# Tuning a nanobody against a DUF402 protein

The target was a DUF402 domain-containing protein from Chloroflexota, possibly represented by just one domain. All structures and binding outcomes here were estimated by computation, and none was measured.

Target sequence: MITVVKQNPLGEAKVQYQGEIVERTSHKVIIQAYWSRTTKNLGYTSFEPGDRFIEYYYSNRWFNIFDIASTDGERKGWYCNIAEPAVIFDNRIEQVDLLLDVWVTPKGETLILDEDE

Starting nanobody sequence: EVQLVESGGGLVQPGGSLRLSCAASGRISSNVVMGWYRQAPGKGRELVAGINSDEVVLGYADSVKGRFTISRDNAKNTLYLQMNSLRPEDTAVYYCAFVTIPLVGGELYIDVYWGQGTLVTVSS

The predicted pose of the binder on its target:
């Protein structure tokens, strides 16, 4: 298990959760996490309990990627965040969000997300 | 790969105007969004404004709304930031960002490219 800490541009922790490490290399960590909260409707998709998040973090790239699928294995899409390179510790990932997010559908259609939400 | 070159920074008095440019070159076929970020000394990068490949503005930071205008010229692969009514707190290095997200063979590839930055100083 590894703790993910999402930070705002001021460095304040805004979101924290745990996931299972799927792969770790010198500059990359891939984790698996599940949506454990009540359904969150985002308009362009929804996050439902049990949705699987495969999350890619890089200590040398300015983004992360969440590959999101429902419990039956159907891909919902990718959530792509522009972020400072992650700081990766043994049991913790910290990353500052740079507030520009992109949703990508399984067909490759892109939606640039409004950061007010 | 994509190369970005910012220009147009400089010293300006409060209330003044500057226009920043960011020329993009190289492999550009998968661009999704461009944006301006700024970084004041000792701080992280702050999103100023973004614009998509269809020239639709994605939003402005609250601190710059009504004063700054983002635009792009897709024929020239150039991004602009018109900065009016400048204030001392706008002092920062301004960076152009270029985001690509190609879907190839069912797999998503993302890259974020940064320019070297252009310094804007707003001082009496």
């Amino acid at each position: 298990m590894i703790t993910v800490v999402k930070q705002n541009p001021l460095g304040e922790a805004k979101v924290q959760y745990q996931g299972e490490i799927v792969e770790r290399t010198s500059h990359k960590v891939i984790i698996q996490a599940y949506w454990s909260r009540t359904t969150k409707n985002l308009g362009y998709t929804s996050f439902e309990p049990g949705d699987r998040f495969i999350e890619y973090y890089y200590s040398n790239r300015w983004f992360n990627i969440f590959d999101i699928a429902s419990t039956d294995g159907e891909r919902k899409g990718w959530y792509c965040n522009i972020a400072e390179p992650a700081v990766i510790f043994d049991n913790r990932i910290e990353q500052v969000d740079l507030l520009l997010d992109v949703w990508v559908t399984p067909k490759g259609e892109t939606l640039i997300l409004d950061e007010d939400e | 790969e994509v190369q970005l070159v910012e220009s147009g920074g400089g010293l300006v008095q409060p209330g003044g105007s500057l226009r920043l440019s960011c020329a993009a070159s190289g492999r550009i076929s998968s661009n999704v969004v461009m944006g301006w970020y700024r970084q004041a000394p000792g701080k992280g990068r702050e999103l100023v404004a973004g614009i998509n490949s269809d020239e639709v503005v994605l939003g402005y930071a609250d601190s710059v709304k009504g004063r700054f205008t983002i635009s792009r010229d897709n024929a020239k692969n150039t991004l602009y930031l018109q900065m009016n009514s400048l204030r001392p707190e706008d002092t920062a290095v301004y960076y152009c960002a270029f985001v690509t997200i190609p879907l190839v063979g069912g797999e998503l590839y993302i890259d974020v490219y940064w320019g070297q930055g252009t310094l804007v100083t707003v001082s009496s």

Numbering runs sequentially along each chain and follows no antibody scheme.

The starting nanobody laid its CDR3 across a largely hydrophobic face of the target's strands. Binder I110 sat against target F63, I65 and C80, and binder I101 against target C80 and V102. Binder L103 and L108 shared target W78, binder V99 met target I82, and binder V112 met target W62 and F63.

From CDR1 and CDR2, binder V32, V33 and L58 touched target T110, L100 and I112, respectively. Framework residues R45, L47 and W114 lay against the target loops carrying W62, L98 and L99, while binder Y37 hydrogen-bonded to the backbone of target L98.

A script chose the mutations, always applying them to the current lead, the best design up to that point.

## Design 1

L to F at position 58, L to V at position 103 and D to G at position 111 made a better predicted binder than the start. In CDR2, F58 kept the leucine's contact with target I112 and also reached target L100, a nonpolar pair suited to an aromatic ring. In CDR3, the smaller V103 still met target W78 and G108, and G111 gave up only a marginal brush with target F63.

Binder I101 also gained target V104 and T110, and binder E107 formed a salt bridge with target R75. No single mutation could be credited, and all three were carried forward.

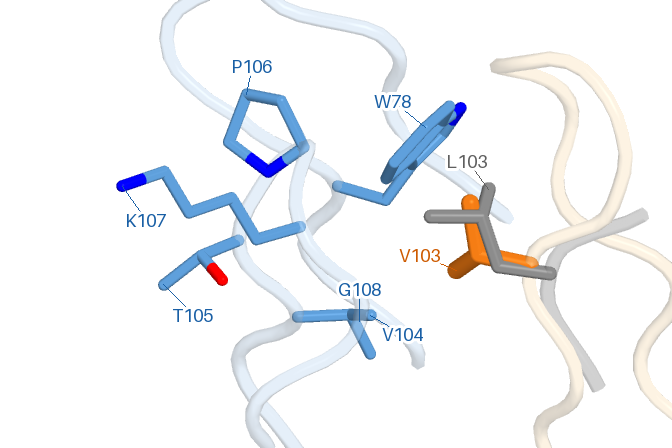
L to V at position 103 near target W78 and G108, with the old side chain gray, the new one orange and target residues blue. Dashes in these pictures mark polar contacts in a single prediction; the discussion ignores those that don't recur across predictions.

## Design 2

I to L at position 110, on its own, ranked better and became the current lead. Both side chains sat against target F63, I65 and C80, so the contacts did not explain the gain. Leucine branches farther from the backbone than isoleucine and may simply have fitted this hydrophobic patch more comfortably.

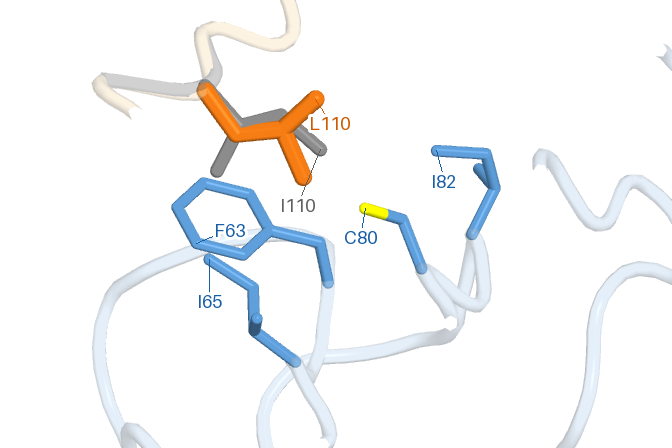
I to L at position 110 beside target F63, I65, C80 and I82.

## Design 3

F to G at position 58 with L to F at position 108 produced a large predicted loss. Lacking a side chain, G58 lost target L100 and only grazed target I112. Binder L108 had rested on target I65 and W78, but its replacement found no stable partner.

The nanobody shifted, and binder V103 and G106 lost their contacts too, including a backbone hydrogen bond from G106 to target R75. New contacts from binder V33, L47 and N52 apparently did not compensate. Design 2 stayed the lead.

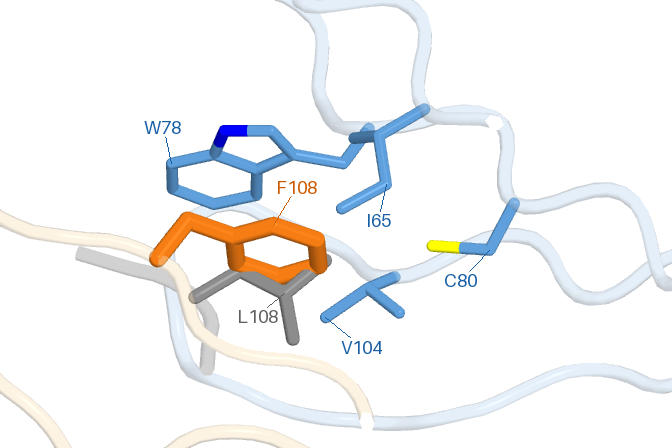
L to F at position 108 near target I65, W78, C80 and V104.

## Design 4

The combination of F to L at position 58, L to W at position 108 and L to V at position 110 ranked far worse. L58 held target I112 but no longer reached target L100, while V110 kept the leucine's partners. W108 retained target I65 and W78 and added target V104.

However, binder I101 lost that same target V104, and binder V103 left target W78 and G108. The bulky indole may have displaced its neighbors, though the other mutations could also have contributed.

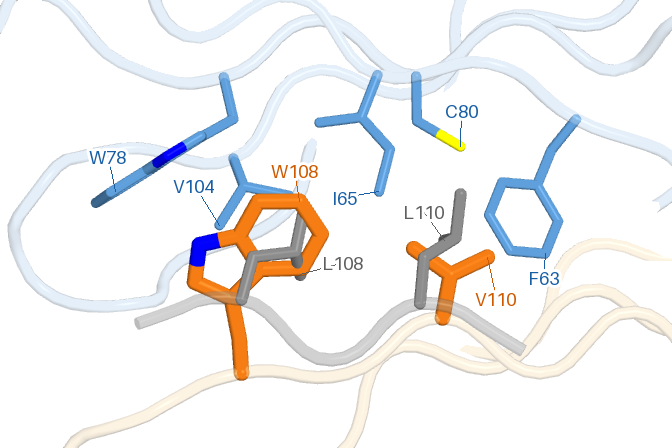
L to W at position 108 and L to V at position 110, with target F63, I65, W78, C80 and V104.

## Design 5

I to Q at position 101 and V to Y at position 103 gave a much poorer predicted binder. Q101 traded hydrophobic contact with target V102, V104 and T110 for a hydrogen bond to the backbone of target G108. Y103 abandoned target W78 and G108.

Although binder P102 moved onto target V104 and T110 and binder E107 paired with target K28, binder L110 lost target I65 and C80. The new polar contacts were probably a poor exchange for the lost nonpolar packing.

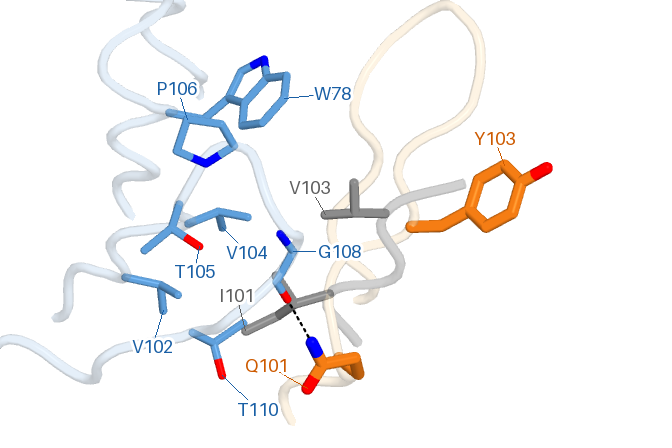
I to Q at position 101 and V to Y at position 103, with target W78, V102, V104, G108 and T110.

## Design 6

Together, V to F at position 32, D to G at position 54 and V to T at position 99 underperformed in silico. Binder positions 32 in CDR1 and 54 in CDR2 had no consistent target contact before or after. In CDR3, T99 largely withdrew from target I82, where the valine had rested. Binder V33 also lost target I112, and binder Y37 lost its hydrogen bond to target L98.

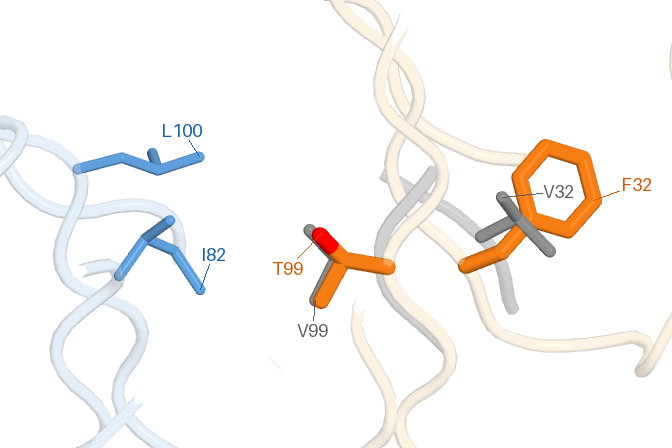
V to T at position 99 and V to F at position 32, with target I82 and L100.

## Design 7

F to Y at position 58 paired with V to F at position 103 was computed to be unfavorable. Y58, which adds only a hydroxyl, kept target I112 but lost target L100. F103 extended beyond target W78 and G108 to V104, P106 and K107.

That wider reach came with a rearrangement: binder I101 lost target V104, binder L108 swapped target I65 for V104, and the hydrogen bond from binder G106 to target R75 disappeared. One residue touching more of the target did not make a better design.

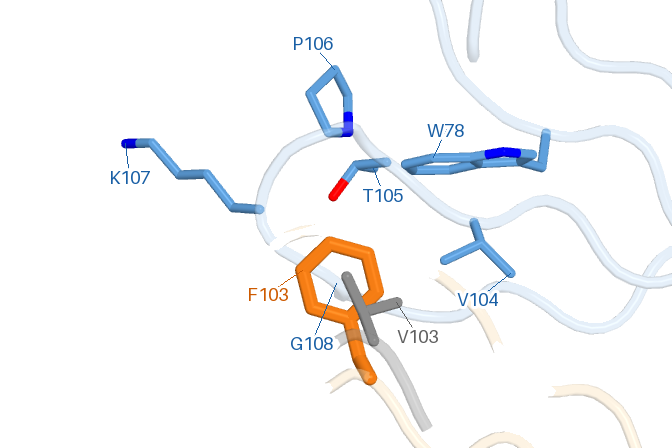
V to F at position 103 beside target W78, V104, P106, K107 and G108.

## Design 8

V to T at position 99, this time alone, ranked worse. As in design 6, contact with target I82 faded and binder Y37 lost its hydrogen bond to the backbone of target L98. This mutation was therefore enough to cause a predicted loss. Threonine has nearly the shape of valine but replaces a methyl with a hydroxyl, which probably suited the nonpolar target I82 poorly.

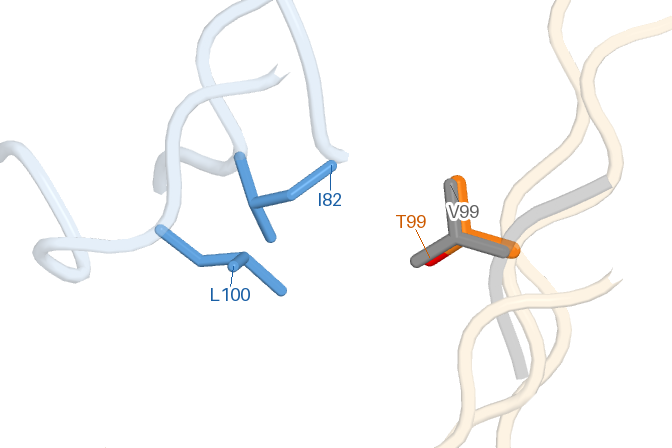
V to T at position 99 near target I82 and L100.

## Design 9

V to I at position 104 and L to M at position 110 yielded a predicted gain over design 2. Binder position 104 stayed clear of the target, and M110 kept target F63, I65 and C80.

The differences lay nearby. Binder I101 and L108 both gained target C80, and binder V32 picked up target T110 as I101 released it. Flexible, unbranched methionine may have let the loop settle more closely, although an indirect effect of binder I104 was also possible. Both mutations entered the current lead.

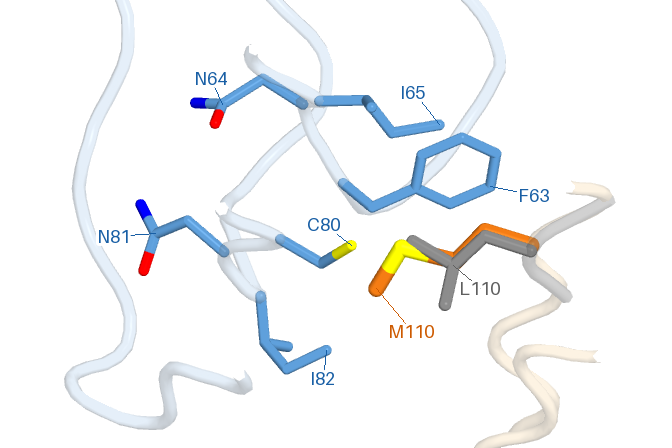
L to M at position 110 beside target F63, I65, C80 and I82.

## Design 10

With F to W at position 58 and L to T at position 108, the nanobody was a poorer predicted binder. W58 kept target I112 and hydrogen-bonded to its backbone, but lost target L100. The shorter, more polar T108 retained target I65 and W78 without reaching C80 or V104.

Binder E107 gained a salt bridge with target R75 while also approaching the like-charged target D67. Thinner hydrophobic coverage was a plausible cause of the loss.

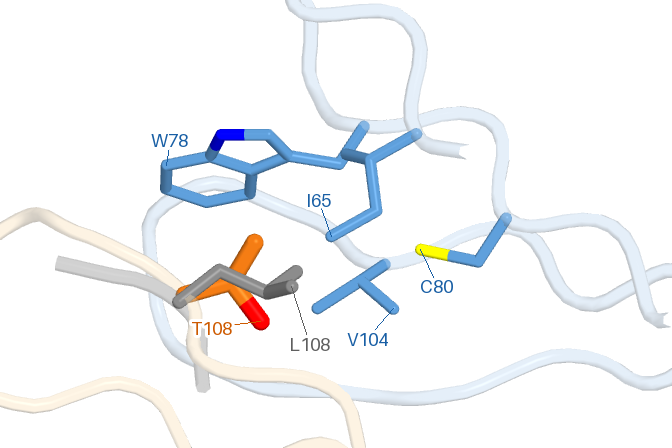
L to T at position 108 near target I65, W78, C80 and V104.

## Design 11

F to T at position 58, G to L at position 59 and L to G at position 108 were computed to be strongly unfavorable. T58 lost target L100 and I112, and G108 lost target I65, W78, C80 and V104. L59, in place of a glycine that had made no lasting contact, only skimmed the target around L100 and I112.

The binder moved to a different pose, and its V103 left target W78. Stripping two hydrophobic side chains probably left too little to hold the earlier arrangement.

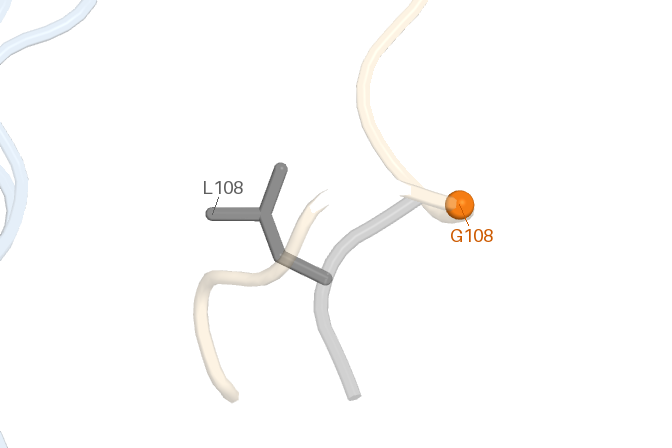
L to G at position 108, with the old binder laid onto the new pose and no target residue close enough to draw.

## Design 12

I to Y at position 101 plus G to L at position 111 ranked worse. Y101 kept target C80, V102 and V104 and added T110, while L111 lacked even the glycine's slight contact with target F63.

Binder N31 gained a hydrogen bond to target T110, but binder V32 lost that residue and binder L108 lost target C80 and V104. The tyrosine may have taken space its neighbors needed.

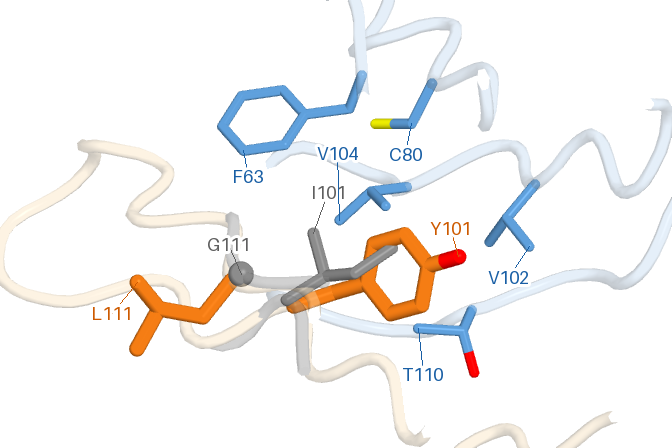
I to Y at position 101 and G to L at position 111, with target F63, C80, V102, V104 and T110.

## Design 13

A large predicted loss followed G to A at position 59 and L to F at position 108. Neither residue at binder position 59 engaged the target. F108 kept target I65, C80 and V104 but lost W78, and binder I101 came away from target C80 and V104.

A new backbone hydrogen bond linked binder G44 to target P9, apparently to little benefit. As in design 4, a ring at binder position 108 coincided with disturbed packing at position 101, suggesting limited room.

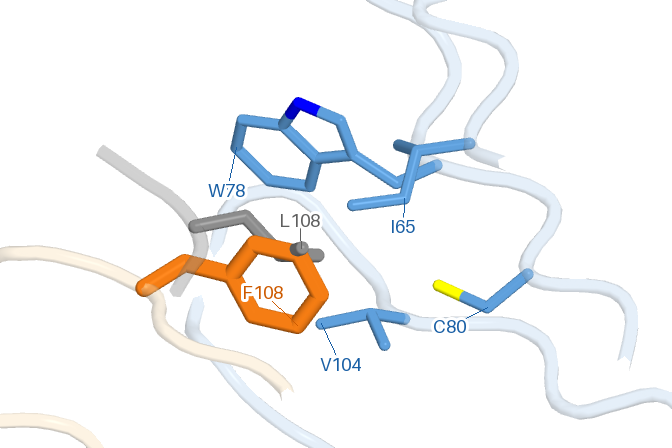
L to F at position 108 beside target I65, W78, C80 and V104.

## Design 14

F to I at position 58 and M to F at position 110 underperformed badly in silico. I58 touched target I112 but missed L100, which binder L47 met instead. F110 kept target F63, I65 and C80 and added V102.

Meanwhile, binder I101 lost target C80, binder L108 lost target I65, and the hydrogen bond from binder Y37 to target L98 broke. The rigid ring may have crowded a site that accommodated methionine, though its effect could not be separated from that of I58.

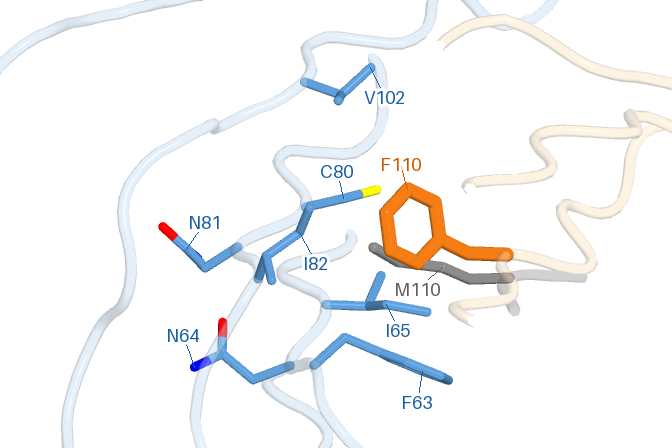
M to F at position 110 beside target F63, I65, C80 and V102.

## Design 15

V to E at position 99, I to T at position 101 and L to M at position 108 ranked far worse. No reliable binding arrangement emerged, so the new contacts could not be read. The original residues had covered target I82, C80, V102, V104, I65 and W78. Placing a charge and a hydroxyl against such a nonpolar surface was a likely problem.

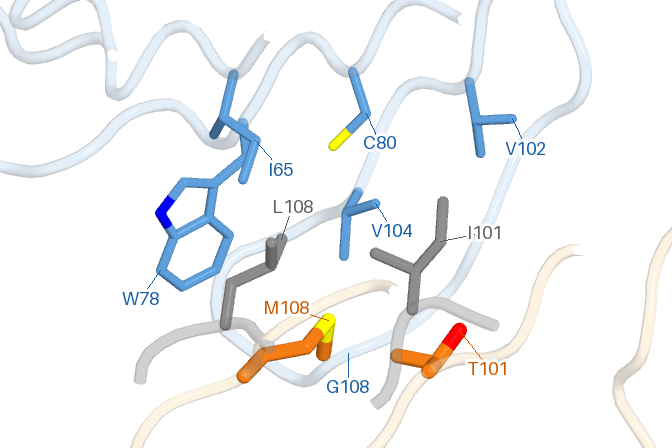
L to M at position 108 and I to T at position 101, laid onto the earlier design's pose near target I65, W78, C80, V102 and V104.

## Design 16

V to M at position 33, G to I at position 106 and V to F at position 112 made a far poorer predicted binder. M33 added target L100 to its contact with target I112, and I106 preserved the backbone hydrogen bond to target R75. F112 kept target W62 and F63 and extended to I82.

Binder V99 lost that same target I82, and binder W114 lost target L98, hinting that the ring displaced them. These changes did not fully explain the size of the loss.

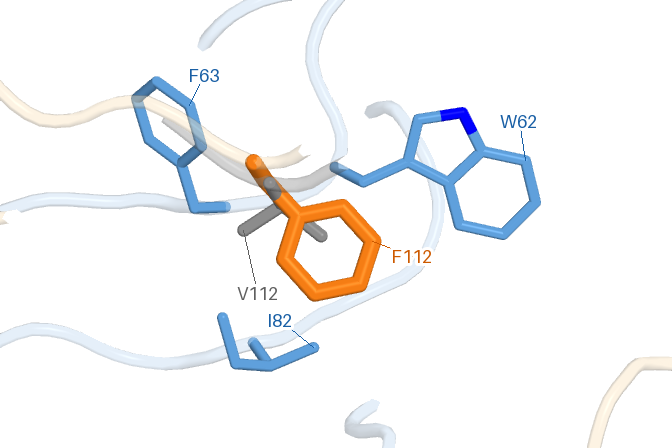
V to F at position 112 beside target W62, F63 and I82.

## The final design

Design 9 was the best overall, ranking far better than the start with a confidently predicted interface. It differed from the starting nanobody at F58, V103, I104, M110 and G111.

Final sequence: EVQLVESGGGLVQPGGSLRLSCAASGRISSNVVMGWYRQAPGKGRELVAGINSDEVVFGYADSVKGRFTISRDNAKNTLYLQMNSLRPEDTAVYYCAFVTIPVIGGELYMGVYWGQGTLVTVSS

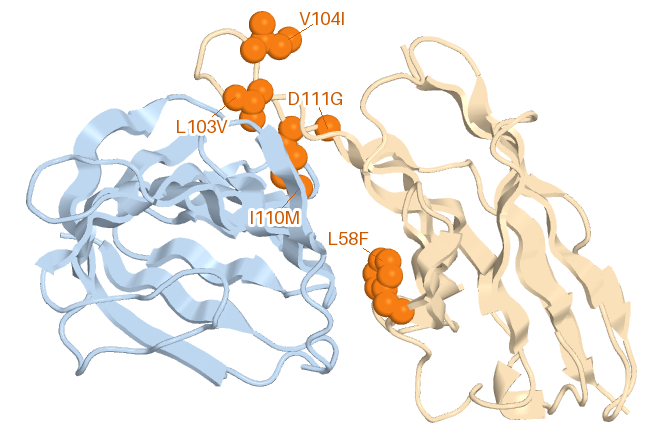
The final complex, with the target pale blue, the binder pale orange and side chains that differ from the start shown as orange spheres.

## What this target wants

The predictions favor closely fitted aliphatic side chains in CDR3. At binder position 110, facing target F63, I65 and C80, leucine beat isoleucine, and methionine featured in the best design. Binder position 99 favors valine over threonine against target I82. These preferences for leucine and valine are the only ones established by single mutations.

The combined mutations suggest keeping binder I101 and L108 over target C80 and V104, a compact V103 by target W78, and V112 by target W62 and F63. In CDR2, phenylalanine was the only residue tried at position 58 that bridged target L100 and I112. The framework's Y37, R45 and W114 complete the modelled interface at target L98 and W62, and the Y37 hydrogen bond appears worth preserving.

The predictions argue against polar or charged residues at binder positions 99, 101 and 108, and against removing the side chain at 58 or 108. Every design that put an aromatic ring at 101, 103, 108, 110 or 112 also ranked worse, often as neighboring residues lost their contacts. This surface appears to favor side chains that fill their own space and leave room for the rest.